Engineer: How does a binder grip a surface made mostly of loops, where polar side chains and exposed backbone lie between small hydrophobic patches? That is the problem at this site on the RlpA-like protein double-psi beta-barrel domain-containing protein from Tieghemiomyces parasiticus.

The target sequence is: MTSILTPPIVAATKTVPAFRQEDHVMVGSCNIRCEPGSLWISLGSAEMQNPPNPNSNPKCGKLATVTFDGGPPLNLTITDTCDDCGHNGYAVAVSGAAAKALGPKFMALDRPDITYSINS

The starting minibinder, of 90 residues, is: MIKIRALNELKTLEEKKEYLKEVEKEFEKLKKELKVSESVLNNREFFQKVKSEFGYPIYNGYAGDNPIAVLIALYNMKGALKQLIKEDEQ

Predicted complex (target, then binder):
Amino acid sequence: MTSILTPPIVAATKTVPAFRQEDHVMVGSCNIRCEPGSLWISLGSAEMQNPPNPNSNPKCGKLATVTFDGGPPLNLTITDTCDDCGHNGYAVAVSGAAAKALGPKFMALDRPDITYSINS
Amino acid sequence: MIKIRALNELKTLEEKKEYLKEVEKEFEKLKKELKVSESVLNNREFFQKVKSEFGYPIYNGYAGDNPIAVLIALYNMKGALKQLIKEDEQ
Repeated sequence: MTSILTPPIVAATKTVPAFRQEDHVMVGSCNIRCEPGSLWISLGSAEMQNPPNPNSNPKCGKLATVTFDGGPPLNLTITDTCDDCGHNGYAVAVSGAAAKALGPKFMALDRPDITYSINS
Repeated sequence: MIKIRALNELKTLEEKKEYLKEVEKEFEKLKKELKVSESVLNNREFFQKVKSEFGYPIYNGYAGDNPIAVLIALYNMKGALKQLIKEDEQ
């Protein structure tokens, strides 16, 4: 039995409730236009930590890696802030396309927990 | 008359520079018409009041008919464009 060295964790993971958004065109706090079918995530205000100009948040356009129910990871573009998602400012919203990609079990639940980390 | 565009609709450095000129021109025009100083736009209490009354300008339709929301959107876009241009030139 060999010891398995895990790589250093670059970013912490969080398990939070996720809302599903409708799959339509939108422009969020990052001022990034998202077309229907795109894979985006709206992070809670506590995670986003918006500067006075939210368009300039360094998280804008970066990827968050999301998993649901132990399934395969899904990369979502950070484009928006959810001020009212709850969970002490850490609950998230995912695009309709992202919700469909997370699968039918995710789609069947109201506000399922997901686990995310932010890629640097 | 300026067409409001999202930042990722601007593909090249030249497009960003040209749009910044348009944004700055419209921002100054509207700022003068509304008699709002630039220092007020950075004020946290002013921002919270606008957010509570009209919604988060960029998040909830900054391109609507409310001129204060439009002014804030132009201000934020101006700052973000300058940063993106600076990054492109590095």

Analyst: All structures and binding effects here are model predictions, and experiments might show something different. The binder's loop from A6 to E9 lies along target N31, I32 and R33. In another loop, binder Y56 rests on target S29 and P54. Binder K51 pairs with target D83, while binder N76 and A80 meet target N53 and N55, respectively.

Engineer: With that design as the parent, what does I58->K do?

Analyst: The mutant is predicted to bind worse. Binder I58 sits in a loop against target N31, and with lysine there is no reliable bound arrangement. A flexible, charged side chain may be a poor substitute for compact hydrocarbon here. The parent stays.

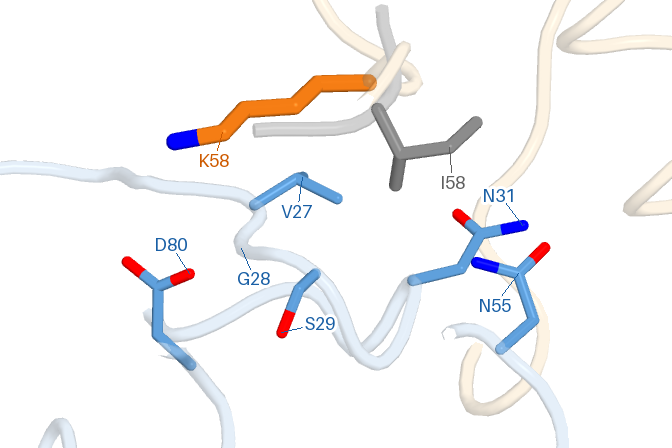
Binder I58->K near target V27, S29 and N31, with the old side chain gray, the new one orange and target residues blue. These views use one predicted model apiece and draw its polar contacts as dashes; the description keeps to bonds found in a majority of the models.

Engineer: What about Y56->V together with I58->T?

Analyst: Predicted binding is far worse. These loop residues originally cover target S29, P54 and N31, and the mutant has no clear placement. Valine lacks the reach of the ring and threonine is smaller and more polar than isoleucine, so either could weaken the packing.

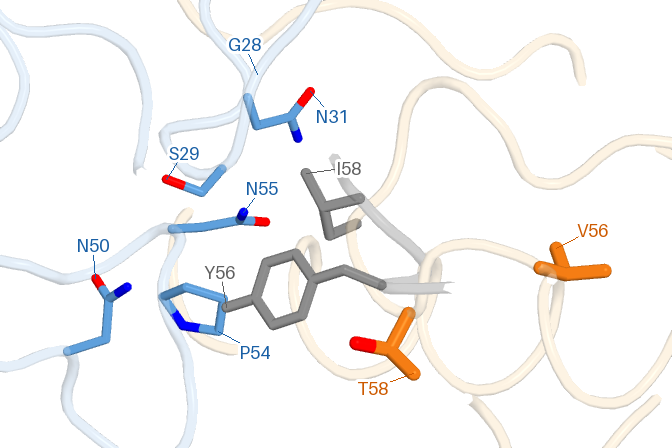
Binder Y56->V and I58->T, overlaid on the parent's pose near target S29, N31 and P54.

Engineer: And K51->Y, in helix 3?

Analyst: This one is predicted to bind better and becomes the parent. Lysine's salt bridge to target D83 gives way to a hydrogen bond with the backbone of target P52 and packing against target P54. Aromatic rings sit well on proline, and that fit, with a hydroxyl to reach the backbone, plausibly outweighs a charge pair that competes with water.

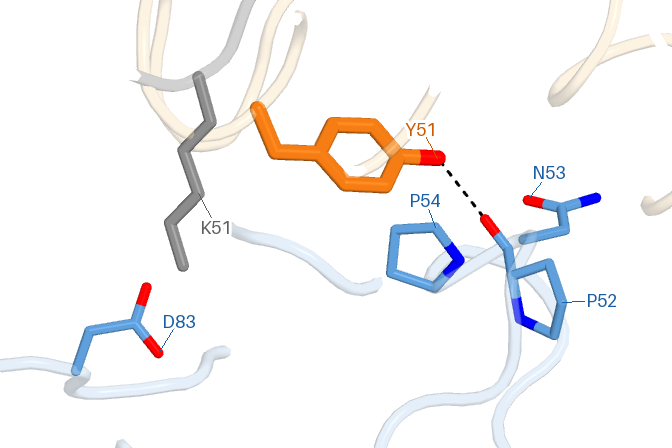
Binder K51->Y with target P52, N53, P54 and D83.

Engineer: How does E9->A with M77->F fare?

Analyst: It is predicted to bind far worse, so neither replacement is kept. In the parent, loop residue E9 lies against target R33, and M77 in helix 4 grazes target N31 and N55. The mutant's docking is uncertain. Removing an acid beside arginine could matter, as could forcing a rigid ring into methionine's space.

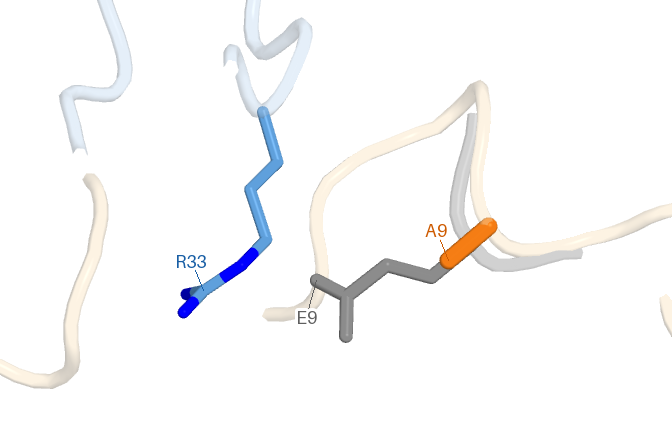
Binder E9->A beside target R33, overlaid on the parent's pose.

Engineer: Suppose A6->S comes with Y51->K.

Analyst: That mutant is predicted to bind far worse, and no dependable complex emerges. Restoring lysine removes the tyrosine that engages target P52 and P54. Serine also adds a hydroxyl where binder A6 nestles against target I32 and R33, which may carry its own cost. The parent keeps A6 and Y51.

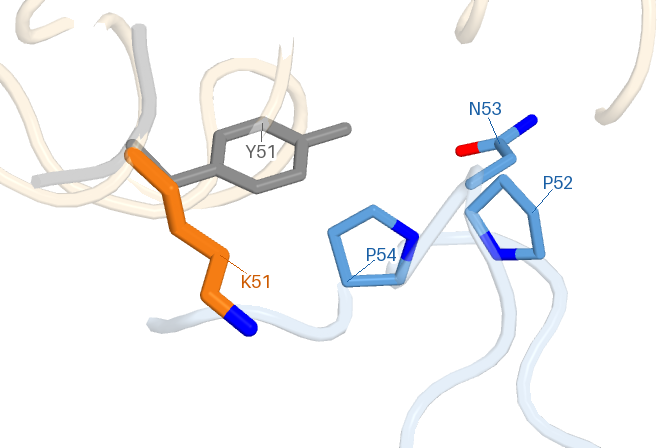
Binder Y51->K, overlaid on the parent's pose near target P52, N53 and P54.

Engineer: What happens with Y51->R, Y56->E and M77->L?

Analyst: Together they are predicted to bind far worse and are dropped. Both binder tyrosines that lean on target P54 become charged residues, while leucine alters a marginal contact with target N31 and N55. Losing the rings is a likely cause, but the mutant's position is unresolved and the three effects cannot be separated.

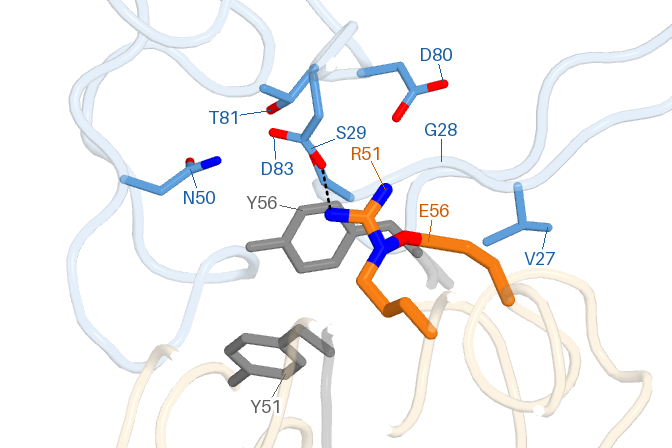
Binder Y56->E and Y51->R with target S29, N50, T81 and D83.

Engineer: And the loop replacements R5->L and I58->L?

Analyst: The pair is predicted to bind better, and both pass into the new parent. Binder position 5 only brushes target N31, whether arginine or leucine. Binder I58 has no persistent target contact by this stage, and neither does the leucine replacing it. The contacts don't explain the gain.

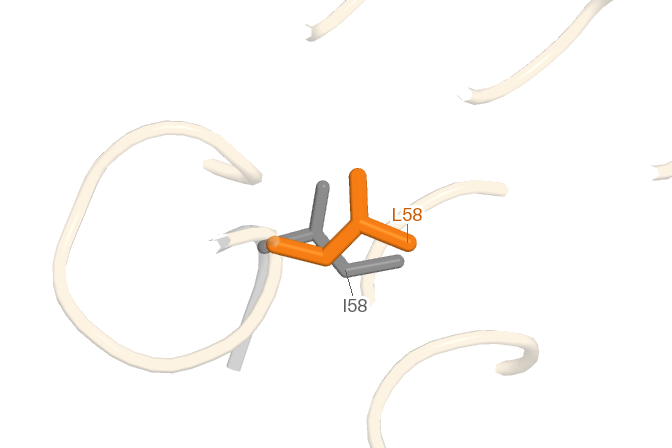
Binder I58->L, with no target residue near enough to draw.

Engineer: What does Y56->E do alone?

Analyst: The mutant is predicted to bind far worse. In this parent, Y56 spreads across target S29, P54, T81 and D83. Glutamate holds none of them steadily, and neighbouring binder P57 loses its contact with target V27. The patch appears to need a broad ring, and target D83 may repel another acid. Tyrosine stays.

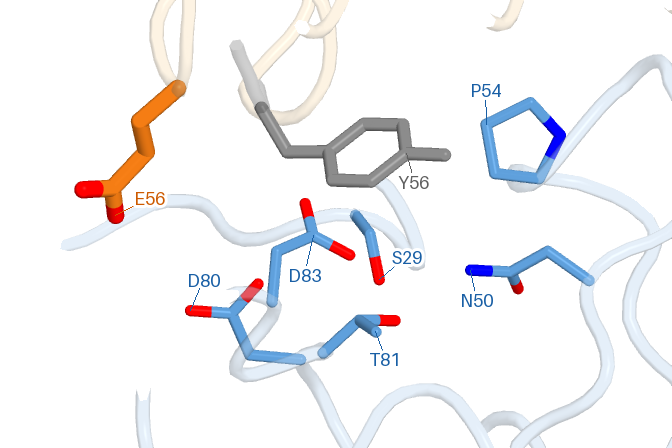
Binder Y56->E among target S29, P54, T81 and D83.

Engineer: How about L7->E?

Analyst: Binding is predicted to be far worse, so leucine remains. Binder L7 lies against target N31, and their backbones share a hydrogen bond. Glutamate has the same backbone groups, yet the mutant finds no convincing fit. This suggests that the hydrophobic side chain helps hold the loop where that bond can form.

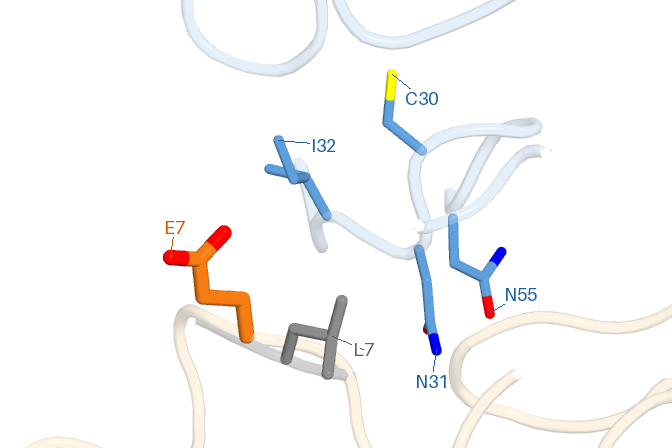
Binder L7->E, overlaid on the parent's pose near target C30, N31 and I32.

Engineer: On either side of it, what about A6->W and N8->Y?

Analyst: This combination is predicted to bind far worse and is set aside. Binder A6 fits against target V27, I32 and R33, while binder N8 touches the latter two and hydrogen-bonds to the backbone of target R33. The new contacts are uncertain, but two large rings may crowd this close approach and sacrifice that bond.

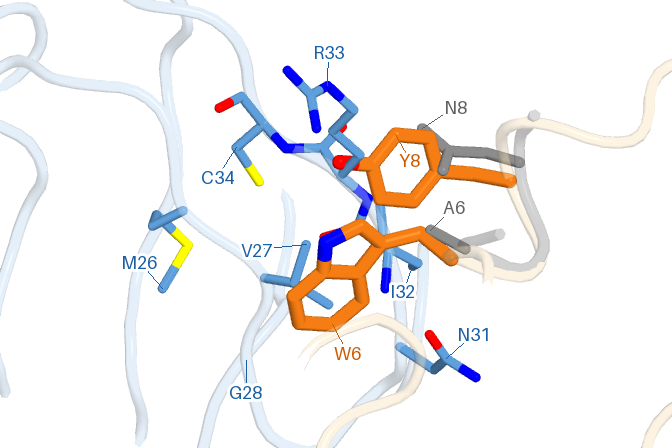
Binder A6->W and N8->Y, overlaid on the parent's pose near target V27, I32 and R33.

Engineer: What comes of E9->R with Y56->F?

Analyst: The mutant is predicted to bind far worse, leaving the parent unchanged. Arginine puts a positive charge where binder E9 meets the positive target R33. Phenylalanine keeps the ring at binder position 56 but removes a hydroxyl from the patch that includes target T81 and D83. With no trustworthy geometry and two changes at once, neither can take sole blame.

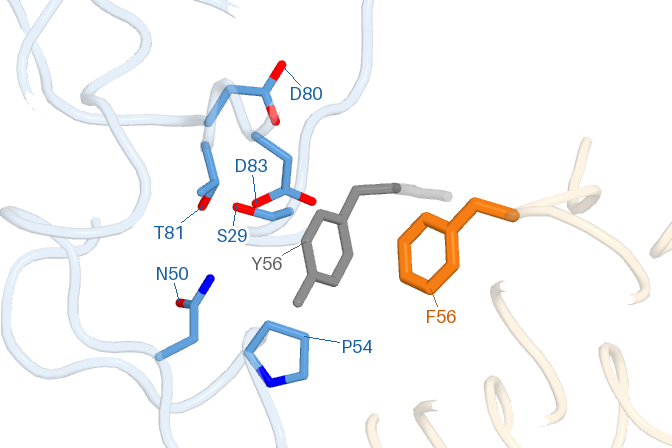
Binder Y56->F, overlaid on the parent's pose near target S29, P54, T81 and D83.

Engineer: Consider N8->D, N76->F and G79->A.

Analyst: They are predicted to bind far worse, with no settled placement, and none is retained. Aspartate lacks the amide donor that binder N8 can offer the backbone of target R33. In helix 4, binder N76 packs against target N53 and hydrogen-bonds to it through backbone, while binder G79 just skims it. Extra bulk at either position might push the helix away.

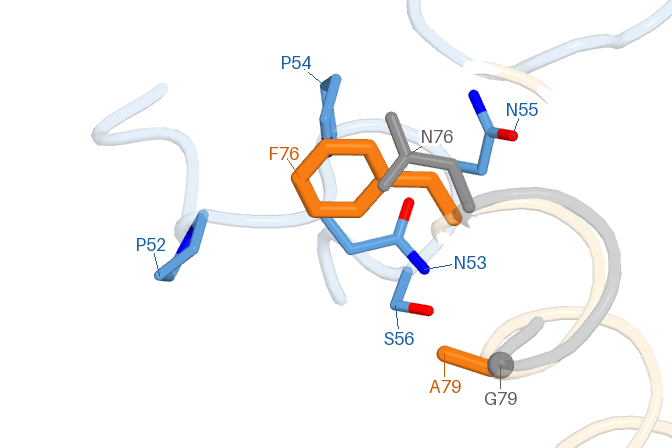
Binder N76->F and G79->A, overlaid on the parent's pose near target P52, N53 and N55.

Engineer: What about Y59->L, A69->P and D88->L?

Analyst: This mutant is predicted to bind better and takes over as the parent. Binder Y59 has only glancing contact with target V27 and N31, and its leucine has no lasting contact. Binder positions 69 and 88, in helix 4, have none before or after. Elsewhere, binder Y56 gains a hydrogen bond to target D83, and binder L58 takes over from binder P57 against target V27 and G28. The loop seems to settle differently, though which replacement causes that is unknown.

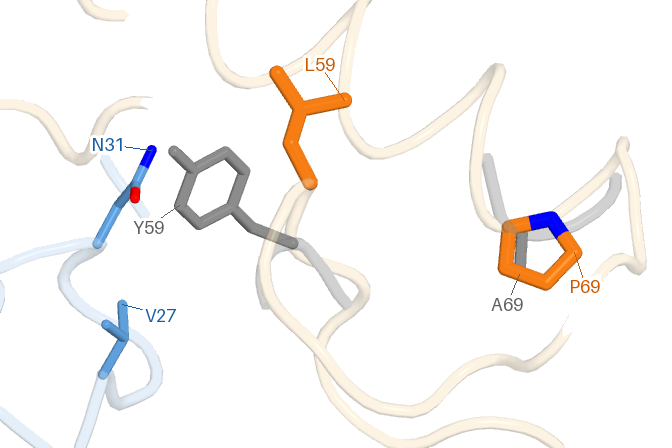
Binder Y59->L and A69->P, with target V27 and N31.

Engineer: And A6->V with N60->P?

Analyst: Far worse binding is predicted, so both are discarded. Binder A6 and N60 each touch target V27, with the alanine also against target I32 and R33. The mutant cannot be placed reliably. Valine's branch may be too large for the space, or proline may bend the other loop unfavorably.

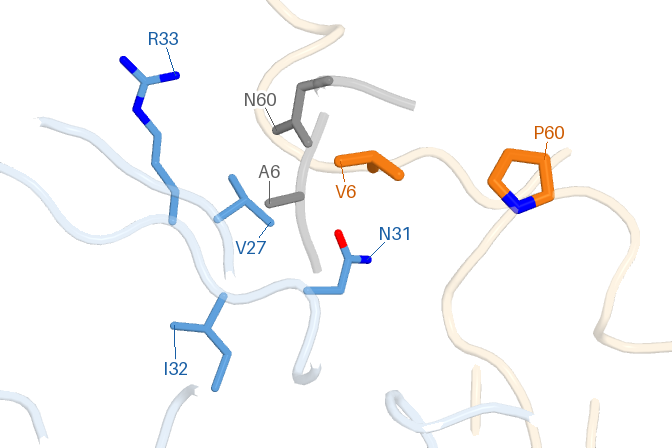
Binder A6->V and N60->P near target V27, I32 and R33.

Engineer: What does G61->P do?

Analyst: It is predicted to bind far worse, and glycine stays. Neither residue makes a sustained target contact, but the interface shifts. Binder A6 leaves target I32, binder Y56 loses its hydrogen bond to target D83, and binder L58 leaves target V27. Binder P57 and L59 instead meet target G28 and V27, respectively. Glycine probably permits a loop shape that proline cannot adopt.

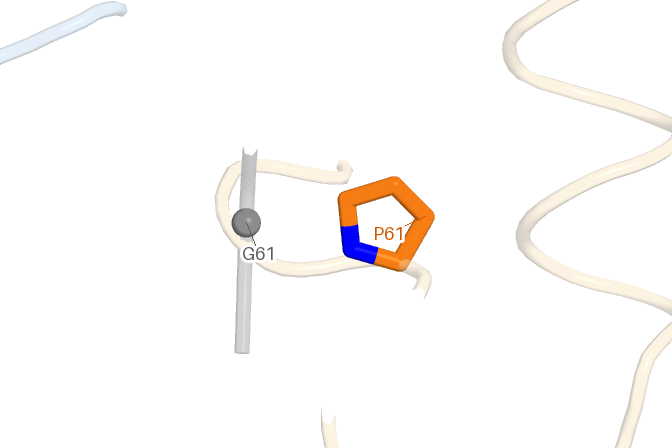
Binder G61->P, with the parent overlaid on the mutant's pose and no target residue near enough to draw.

Engineer: How do N8->G, M77->N and A80->T fare?

Analyst: The mutant is predicted to bind far worse and is not carried forward. Glycine removes the binder side chain lying on target I32 and R33. In helix 4, asparagine makes the light contact with target N31 and N55 more polar, and threonine adds a branch where binder A80 meets target N55. Any of these could contribute, and the resulting contacts are unclear.

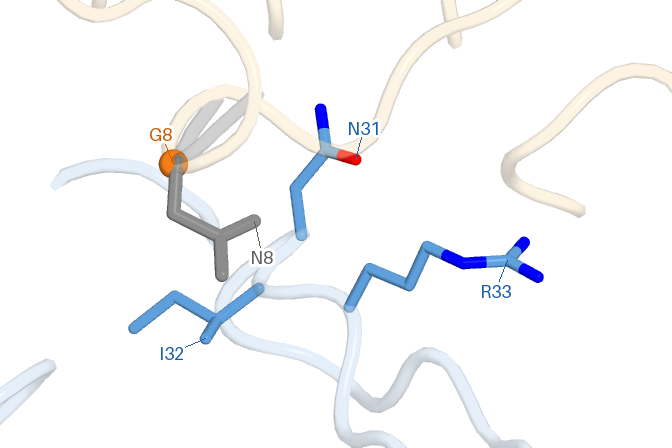
Binder N8->G, overlaid on the parent's pose near target N31, I32 and R33.

Engineer: Which design is best overall?

Analyst: The one carrying R5->L, K51->Y, I58->L, Y59->L, A69->P and D88->L. It is predicted to bind far better than the start, with a confidently modelled interface.

Its sequence is: MIKILALNELKTLEEKKEYLKEVEKEFEKLKKELKVSESVLNNREFFQKVYSEFGYPLLNGYAGDNPIPVLIALYNMKGALKQLIKELEQ

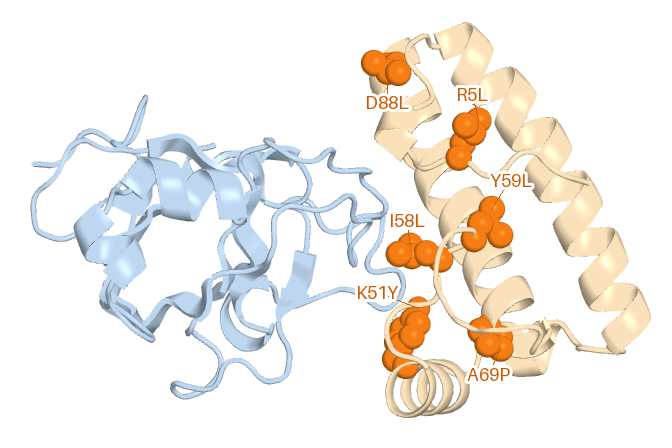
The whole final complex, with the target pale blue, the binder pale orange and side chains that differ from the start as orange spheres.

Engineer: So what does this target want from a binder?

Analyst: The predictions favor tyrosines at binder positions 51 and 56, both resting on target P54, with hydrogen bonds to the backbone of target P52 and to target D83, respectively. Along target N31 to R33, they favor a small residue at binder position 6, leucine at 7, an amide at 8 and an acid at 9, although only position 7 in that stretch is changed alone. Binder L58 supplies hydrophobic packing on target V27, G28 and N31, with binder N60 alongside and binder G61 apparently preserving the loop's shape. Binder N76 and a small A80 complete the contact at target N53 and N55.

The predictions argue against acids at binder positions 7 and 56, lysine at 58 and proline at 61. Less directly, they discourage extra bulk at 6, 8, 76 and 80, and a positive charge facing target R33. They favor rings and compact side chains that fit closely against the target's loops while leaving its backbone within hydrogen-bonding reach.